# Exploring an antibody interface with CyaY

The target was the iron-sulfur cluster assembly protein CyaY from Haemophilus influenzae.

Target sequence: MNIAEFHQNIEQVWQKIEEELENQGADVDCETQGSVFTITFDNRTQIVINKQEPLLELWIASKLGGFHFAFKNGDWVSNDGQRFWDCFVEACAAHGENVQF

Starting Fv, with heavy chain (HC) and light chain (LC) each numbered sequentially: VH: EVQLVQSGAEVKKPGASVKVSCKASGYTFTDNMMHWVRQAPGQGLEWIGGIDPDTGYTKYRQKFQGRVTMTADTSTSTVYMELSSLRSEDTAVYYCARLSSEFIYGVIRLYLDVWGQGTLVTVSS VL: DVQVTQSPSSLSASVGDRVTITCRSSQSLQTYNGINFLSWYLHKPGKAPQLLIYEASNRASGVPDRFSGSGSGTDFTLTISSLQPEDFATYYCMQSLRMPYTFGQGTKVEIK

Folding the sequences together gives this model.
Amino acid sequence: MNIAEFHQNIEQVWQKIEEELENQGADVDCETQGSVFTITFDNRTQIVINKQEPLLELWIASKLGGFHFAFKNGDWVSNDGQRFWDCFVEACAAHGENVQF
Amino acid sequence: EVQLVQSGAEVKKPGASVKVSCKASGYTFTDNMMHWVRQAPGQGLEWIGGIDPDTGYTKYRQKFQGRVTMTADTSTSTVYMELSSLRSEDTAVYYCARLSSEFIYGVIRLYLDVWGQGTLVTVSS
Amino acid sequence: DVQVTQSPSSLSASVGDRVTITCRSSQSLQTYNGINFLSWYLHKPGKAPQLLIYEASNRASGVPDRFSGSGSGTDFTLTISSLQPEDFATYYCMQSLRMPYTFGQGTKVEIK
């Protein structure tokens, strides 16, 4: 995957997050600043999602800690095989929003 | 005052299991992940894994996957770590430690800010 | 896994000495927002480990100002400006950028 494809795939992640959180009525505020996507929950806690271009990785940090995902076989997966979307759903639940992705 | 108080020392035979408890006080128990770290004699600190007491979410270091189980009881503000199929190399002091939950816009903070006193687990034949 | 390596593994010092301990990571611990996911801990036998420094350079609450941390990316230093009797202990760095979280092997600071 080249750098242009990496950014295209990440843009789809950002778009899906914003659309689905809105459609599912999650009480959140989303903000993008540079390579950082921040979700602020009603309880004032945050999930931070960051694209790490030099590594072609997607990073998510939340109450549960920090996790890295690489694009493999059409999915964002961690070193131990966890899917990004599963991690994201668990992070949202830990921050008080039950969502499906 | 935030405190983590662990259960007492255990002596086990190889092949047995041990369950160590960690009782939290002085903060909202469900606000923070609880992690477990061990130190074998003459060795450094080794991260085992962690649990979110609110959701039951767990993450384990790969070498412990299949042998470790972490659980939480919110009614008693207590986290448990159970390690099965014990071997002599599992002899160690086991610590619970709280993961920080402070967040700043676009910045998170991840460090182990409060630790339990430790529980010695001895595995011998 | 991210490896973090401390140097030295042990040292002998007298009360009042300046002590420096280094921690080197196998990959950068810095994010795009400039935060370094590196913390320092003090550990004495029979006691709980104690957080000293978080995010490479921030002193934890209640930690004396003789402890300072510096560095970024892959190279980090803990400095004790004037060693006190209670500072004889083993010191660990820990990276928390990538799971599994990993500790350095430790630096034992002993009385000369």

All structures and binding changes described here were predicted by computer, not measured.

## 1. HC Tyr57

Serine in place of HC Tyr57 was predicted to impair binding. The tyrosine had rested against target Leu64, Phe67 and Glu90, whereas serine only grazed Leu64 and Glu90. New contacts in other loops apparently could not make up for losing a broad ring over this partly hydrophobic patch, and tyrosine stayed.

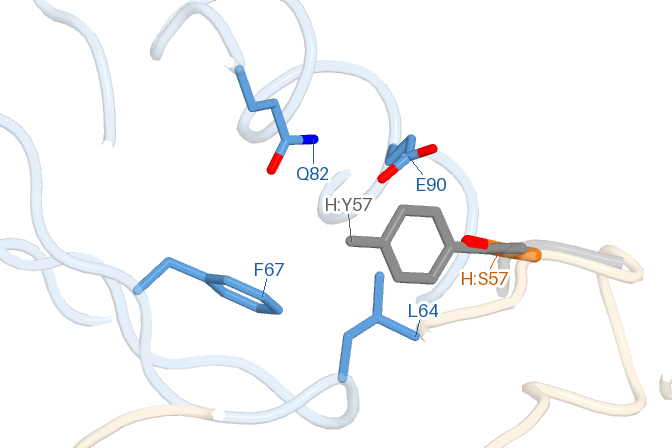
Serine (orange) in place of HC Tyr57 (gray), with target Leu64, Phe67 and Glu90 (blue). The close-ups each come from a single predicted structure, whose polar contacts are dashed; the description keeps to bonds found in a majority of the models.

## 2. LC Leu97 and Arg98

Asparagine in place of LC Leu97, with leucine in place of LC Arg98, left predicted binding about the same. LC position 97 traded packing against target Trp59 for a hydrogen bond to target His68. LC position 98 lost its salt bridge to target Glu57 but kept His68 and reached Phe67. Gains and losses may have cancelled, and neither substitution was kept.

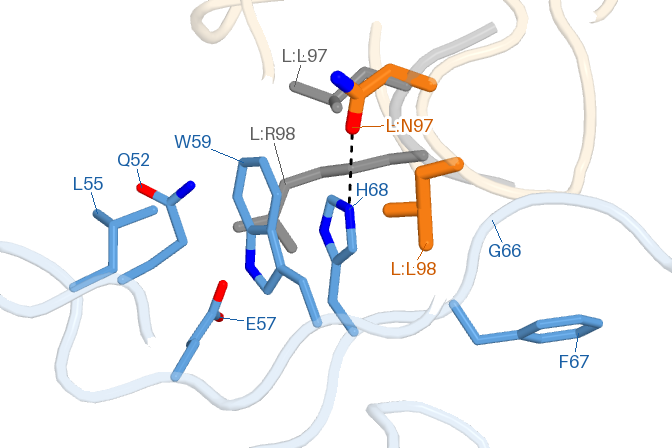
Asparagine and leucine in place of LC Leu97 and Arg98, with target Glu57, Trp59, Phe67 and His68.

## 3. HC Gly106 and Ile108

This mutant had leucine in place of HC Gly106 and threonine in place of HC Ile108, and predicted binding hardly changed. In a shifted pose, the leucine met target Val48 while its backbone hydrogen-bonded to target Gln46. The smaller, more polar threonine gave up isoleucine's contacts with target Val48 and Ala61. Hydrophobic packing seemed merely to have moved, and the pair was dropped.

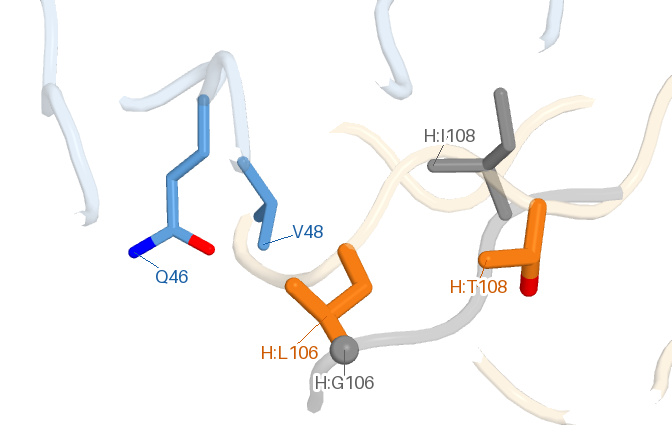
Leucine and threonine in place of HC Gly106 and Ile108, near target Gln46 and Val48, with the old binder overlaid on the new pose.

## 4. HC Met33 and LC Phe37

Phenylalanine in place of HC Met33, together with tyrosine in place of LC Phe37, was predicted to impair binding severely. The original residues had contacted target Leu64 and Trp59, respectively. The mutant could not be placed reliably on the target, so no new contacts explained the loss or singled out either substitution. Both were discarded.

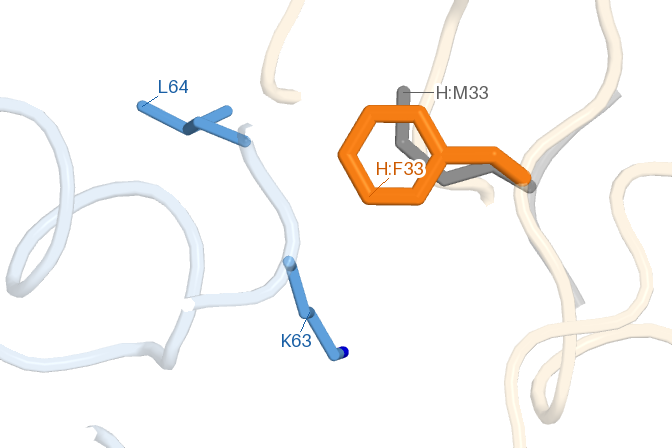
Phenylalanine in place of HC Met33, near target Lys63 and Leu64, with the old binder overlaid on the new pose.

## 5. HC Tyr105 and LC Tyr101

With glycine in place of HC Tyr105 and phenylalanine in place of LC Tyr101, predicted binding was impaired. Both tyrosines had only brushed the target. The glycine's backbone hydrogen-bonded to target Gln46, while the phenylalanine lost a faint contact with target Gly65 and Gly66. Other contacts were gained, leaving the decline unexplained. The starting design remained the best design so far.

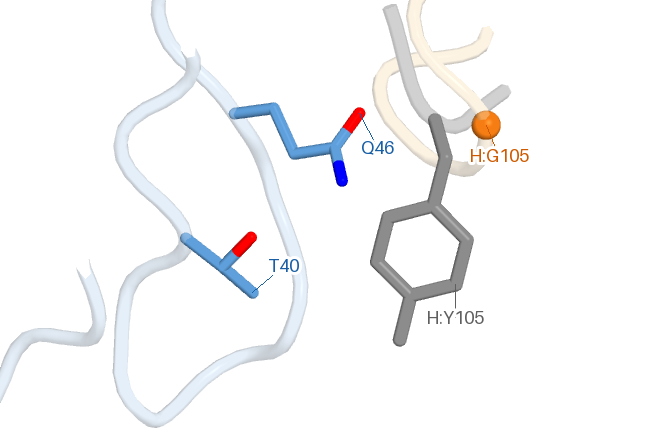
Glycine in place of HC Tyr105, with target Thr40 and Gln46.

## 6. LC Thr31 and Tyr32

Glutamine in place of LC Thr31 and asparagine in place of LC Tyr32 made little difference to predicted binding. Glutamine preserved the contact with target Trp59 and hydrogen-bonded to target Asn50 and Gln52, which the tyrosine had only skimmed. Asparagine bonded to target Ser35 and the Lys51 backbone. Such bonds may only repay the cost of displacing water, and the pair was not retained.

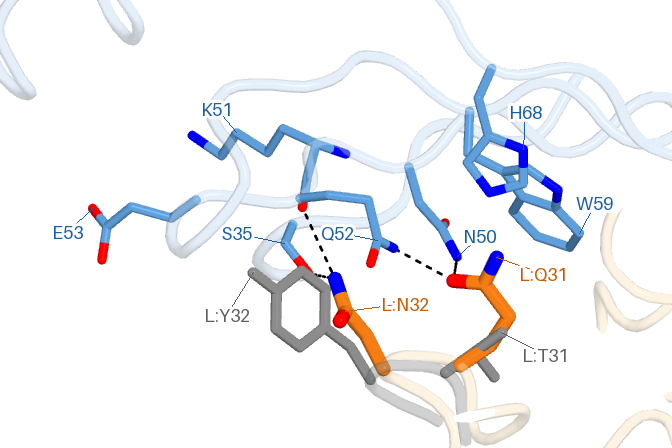
Glutamine and asparagine in place of LC Thr31 and Tyr32, with target Ser35, Asn50, Lys51, Gln52 and Trp59.

## 7. LC Arg98

Glutamine in place of LC Arg98 was predicted to improve binding. It surrendered the salt bridge to target Glu57, stayed against target His68 and added a hydrogen bond to it. LC Tyr32 also settled against target Trp59. Since the pair containing leucine here had brought no gain, the amide's hydrogen bonding may have mattered more than removing the charge. This became the best design so far.

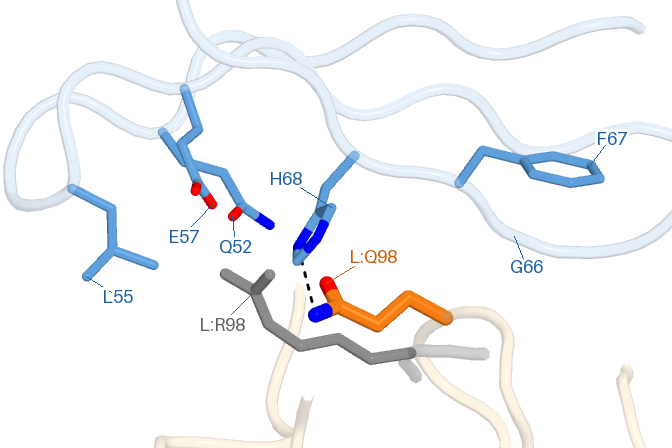
Glutamine in place of LC Arg98, with target Glu57, Phe67 and His68.

## 8. HC Phe103 and LC Thr31

Combining tyrosine in place of HC Phe103 with methionine in place of LC Thr31 was predicted to impair binding. The phenylalanine had lain against target Ser62 and Lys63, pairing its backbone with that of Gln46. Tyrosine left Lys63 but hydrogen-bonded to the target backbone at Gln46, Ala61 and Ser62. Methionine kept target Trp59 and added Gln52. These richer contacts did not explain the decline, and the mutant was set aside.

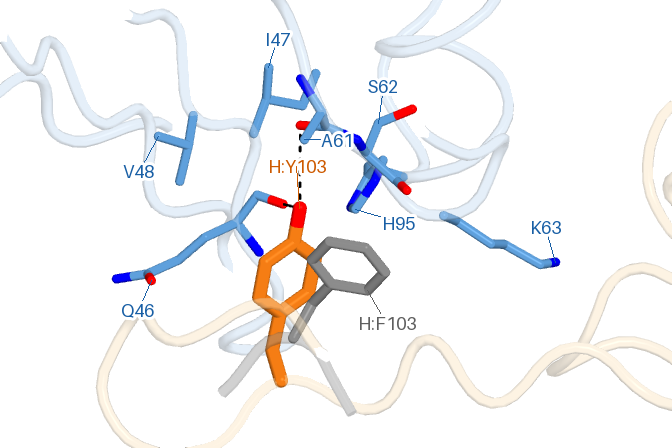
Tyrosine in place of HC Phe103, with target Gln46, Ala61, Ser62 and His95.

## 9. HC Phe103 and Tyr105

Tyrosine in place of HC Phe103, now with glycine in place of HC Tyr105, was predicted to improve binding. The pose shifted, and the HC position 103 ring left target Ser62 and Lys63 for Thr45, with the residue still bonded to the target Gln46 backbone. HC Val107 reached target Ala61, and HC Ile108 moved to target Lys63.

HC position 105 had no stable contact before or after, so glycine's flexibility may have let the loop resettle. Each substitution had appeared in a losing mutant with another partner, suggesting that context mattered. Both were carried forward.

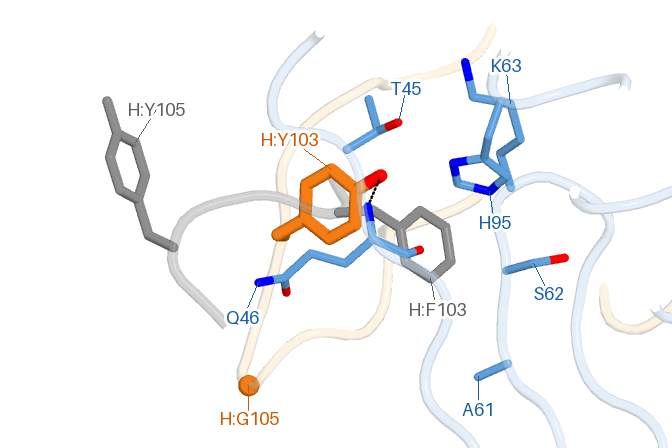
Tyrosine and glycine in place of HC Phe103 and Tyr105, with target Thr45, Gln46, Ala61 and Lys63.

## 10. HC Gly106 and LC Tyr32

With tyrosine in place of HC Gly106 and phenylalanine in place of LC Tyr32, predicted binding improved. Where glycine had scarcely reached the target, tyrosine covered target Val36 and Val48 and hydrogen-bonded to Gln33. The phenylalanine kept contacts with target Val48, Asn50 and Trp59 and added Ala61. Both rings plausibly suited this largely hydrophobic strand surface, though their contributions were not separated. Both joined the best design so far.

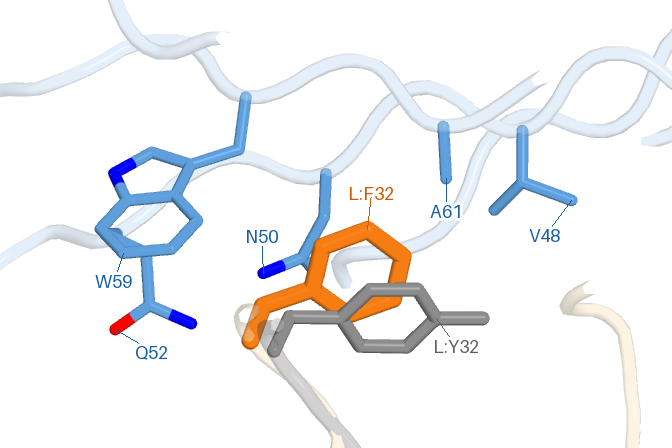
Phenylalanine in place of LC Tyr32, with target Val48, Asn50, Trp59 and Ala61.

## 11. LC Asn33

Aspartate in place of LC Asn33 left predicted binding essentially unchanged. Neither residue engaged the target consistently, so the new charge probably had little to act on. Elsewhere, HC Asp31 gained a salt bridge to target Arg44, while HC Val107 lost target Ala61. Asparagine stayed.

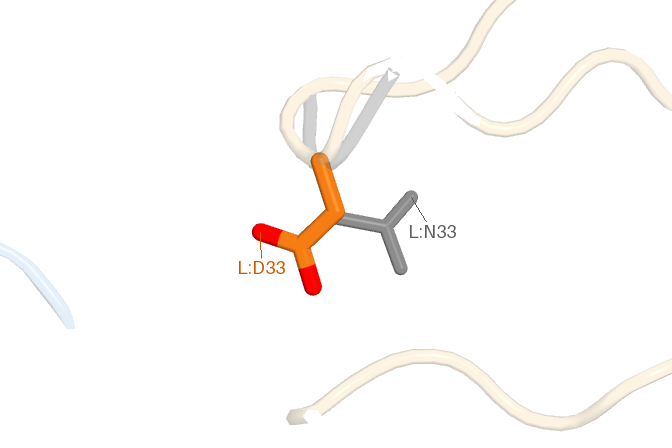
Aspartate in place of LC Asn33, with no target residue near enough to show.

## 12. LC Thr31

Methionine in place of LC Thr31, this time alone, was predicted to impair binding, though with some doubt. Threonine had only grazed target Trp59, whereas methionine lay against target Trp59, Ala61 and Gly66. The added packing did not explain the result, which hinted that methionine had also burdened mutant 8. Threonine was retained.

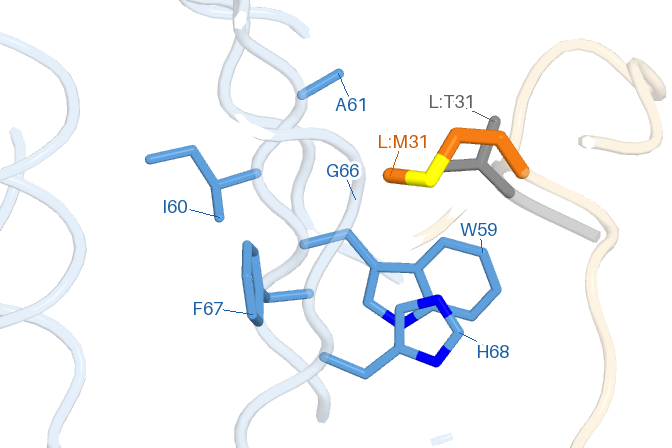
Methionine in place of LC Thr31, with target Trp59, Ala61 and Gly66.

## 13. LC Phe32

Lysine in place of LC Phe32 was predicted to impair binding greatly. It touched target Gln52 and Trp59 but abandoned Val48, Asn50 and Ala61, and HC Tyr103, Tyr106 and Val107 all lost contacts too. A flexible, charged chain probably could not replace a ring on this hydrophobic patch. Asparagine had been tolerated in mutant 6, but the position was then only lightly engaged. Phenylalanine stayed.

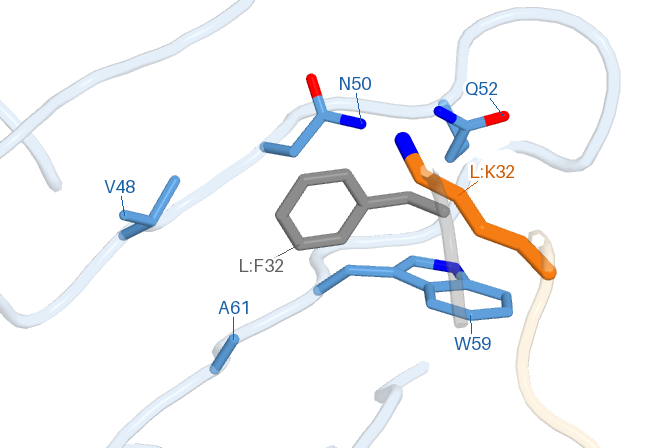
Lysine in place of LC Phe32, with target Val48, Gln52, Trp59 and Ala61.

## 14. HC Tyr103

Putting glutamine in place of HC Tyr103 impaired predicted binding. The hydrogen bond to the target Gln46 backbone survived, but despite some new packing, HC Tyr106 lost target Val36, HC Val107 lost target Ala61, and HC Thr55 lost target His95. The aromatic ring may have helped position the surrounding loops, and it was kept.

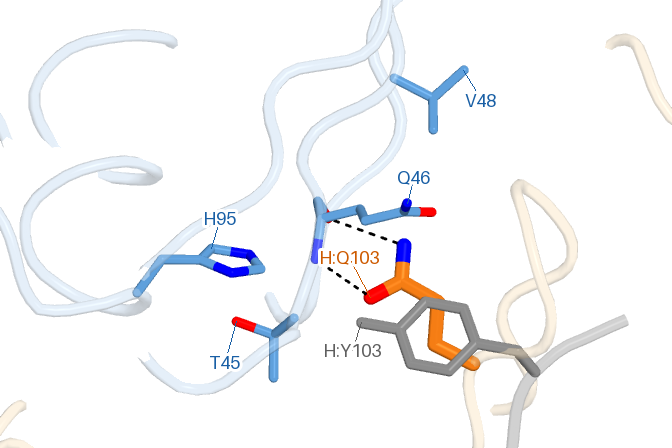
Glutamine in place of HC Tyr103, with target Thr45, Gln46 and His95.

## 15. HC Thr55 and LC Phe32

Histidine in place of HC Thr55, with alanine in place of LC Phe32, was predicted to impair binding sharply. Threonine had nestled against target Ala94, His95 and Gly96. In a shifted pose, histidine instead met target Ala93 and hydrogen-bonded to target Glu90, which HC Tyr57 lost. Alanine offered only a backbone hydrogen bond to target Gln52. Losing the ring's packing probably hurt, as in mutant 13, but histidine's share was unknown. Neither substitution was kept.

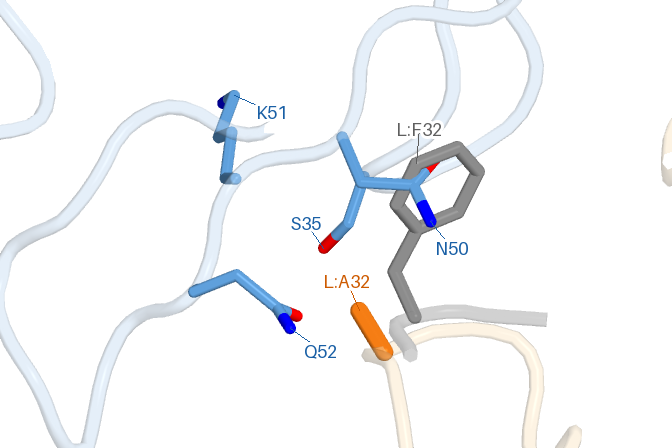
Alanine in place of LC Phe32, near target Asn50 and Gln52, with the old binder overlaid on the new pose.

## What the predictions favored

Mutant 10 was the best overall and was predicted to bind far better than the starting design. It carried HC Tyr103, Gly105 and Tyr106, with LC Phe32 and Gln98.

Final sequences: VH: EVQLVQSGAEVKKPGASVKVSCKASGYTFTDNMMHWVRQAPGQGLEWIGGIDPDTGYTKYRQKFQGRVTMTADTSTSTVYMELSSLRSEDTAVYYCARLSSEYIGYVIRLYLDVWGQGTLVTVSS VL: DVQVTQSPSSLSASVGDRVTITCRSSQSLQTFNGINFLSWYLHKPGKAPQLLIYEASNRASGVPDRFSGSGSGTDFTLTISSLQPEDFATYYCMQSLQMPYTFGQGTKVEIK

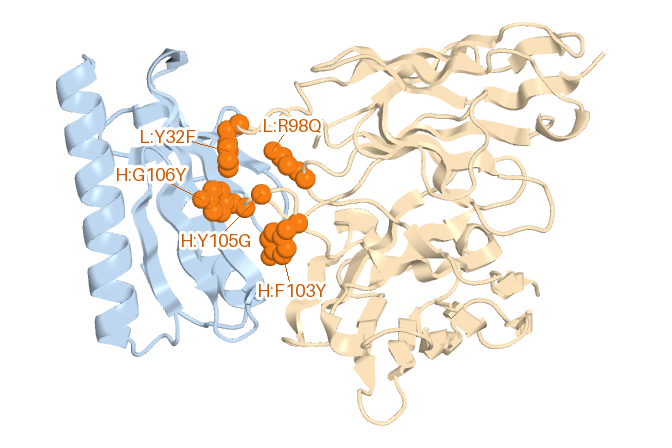
The final complex, with the target pale blue, the binder pale orange and the substituted side chains as orange spheres.

The predictions favored aromatic rings over the target's strands: LC Phe32 on target Val48, Asn50, Trp59 and Ala61, and HC Tyr106 on target Val36 and Val48. They also favored tyrosine at HC 103 paired with glycine at HC 105, and a neutral amide at LC 98, which ended up against target Phe67 and bonded to the Gly66 backbone.

On the helical side, the favored design kept a large ring, HC Tyr57, on target Leu64 and Glu90, and the compact HC Thr55 beside target Ala94. Salt bridges joined HC Asp52 to target Lys63 and HC Lys59 to target Glu90, though neither binder position was varied.

The predictions disfavored exchanging the engaged rings at HC 57, HC 103 and LC 32 for small or polar side chains, enlarging HC Met33 and LC Phe37 together, and probably methionine at LC 31. Extra contacts alone were an unreliable guide to better predicted binding.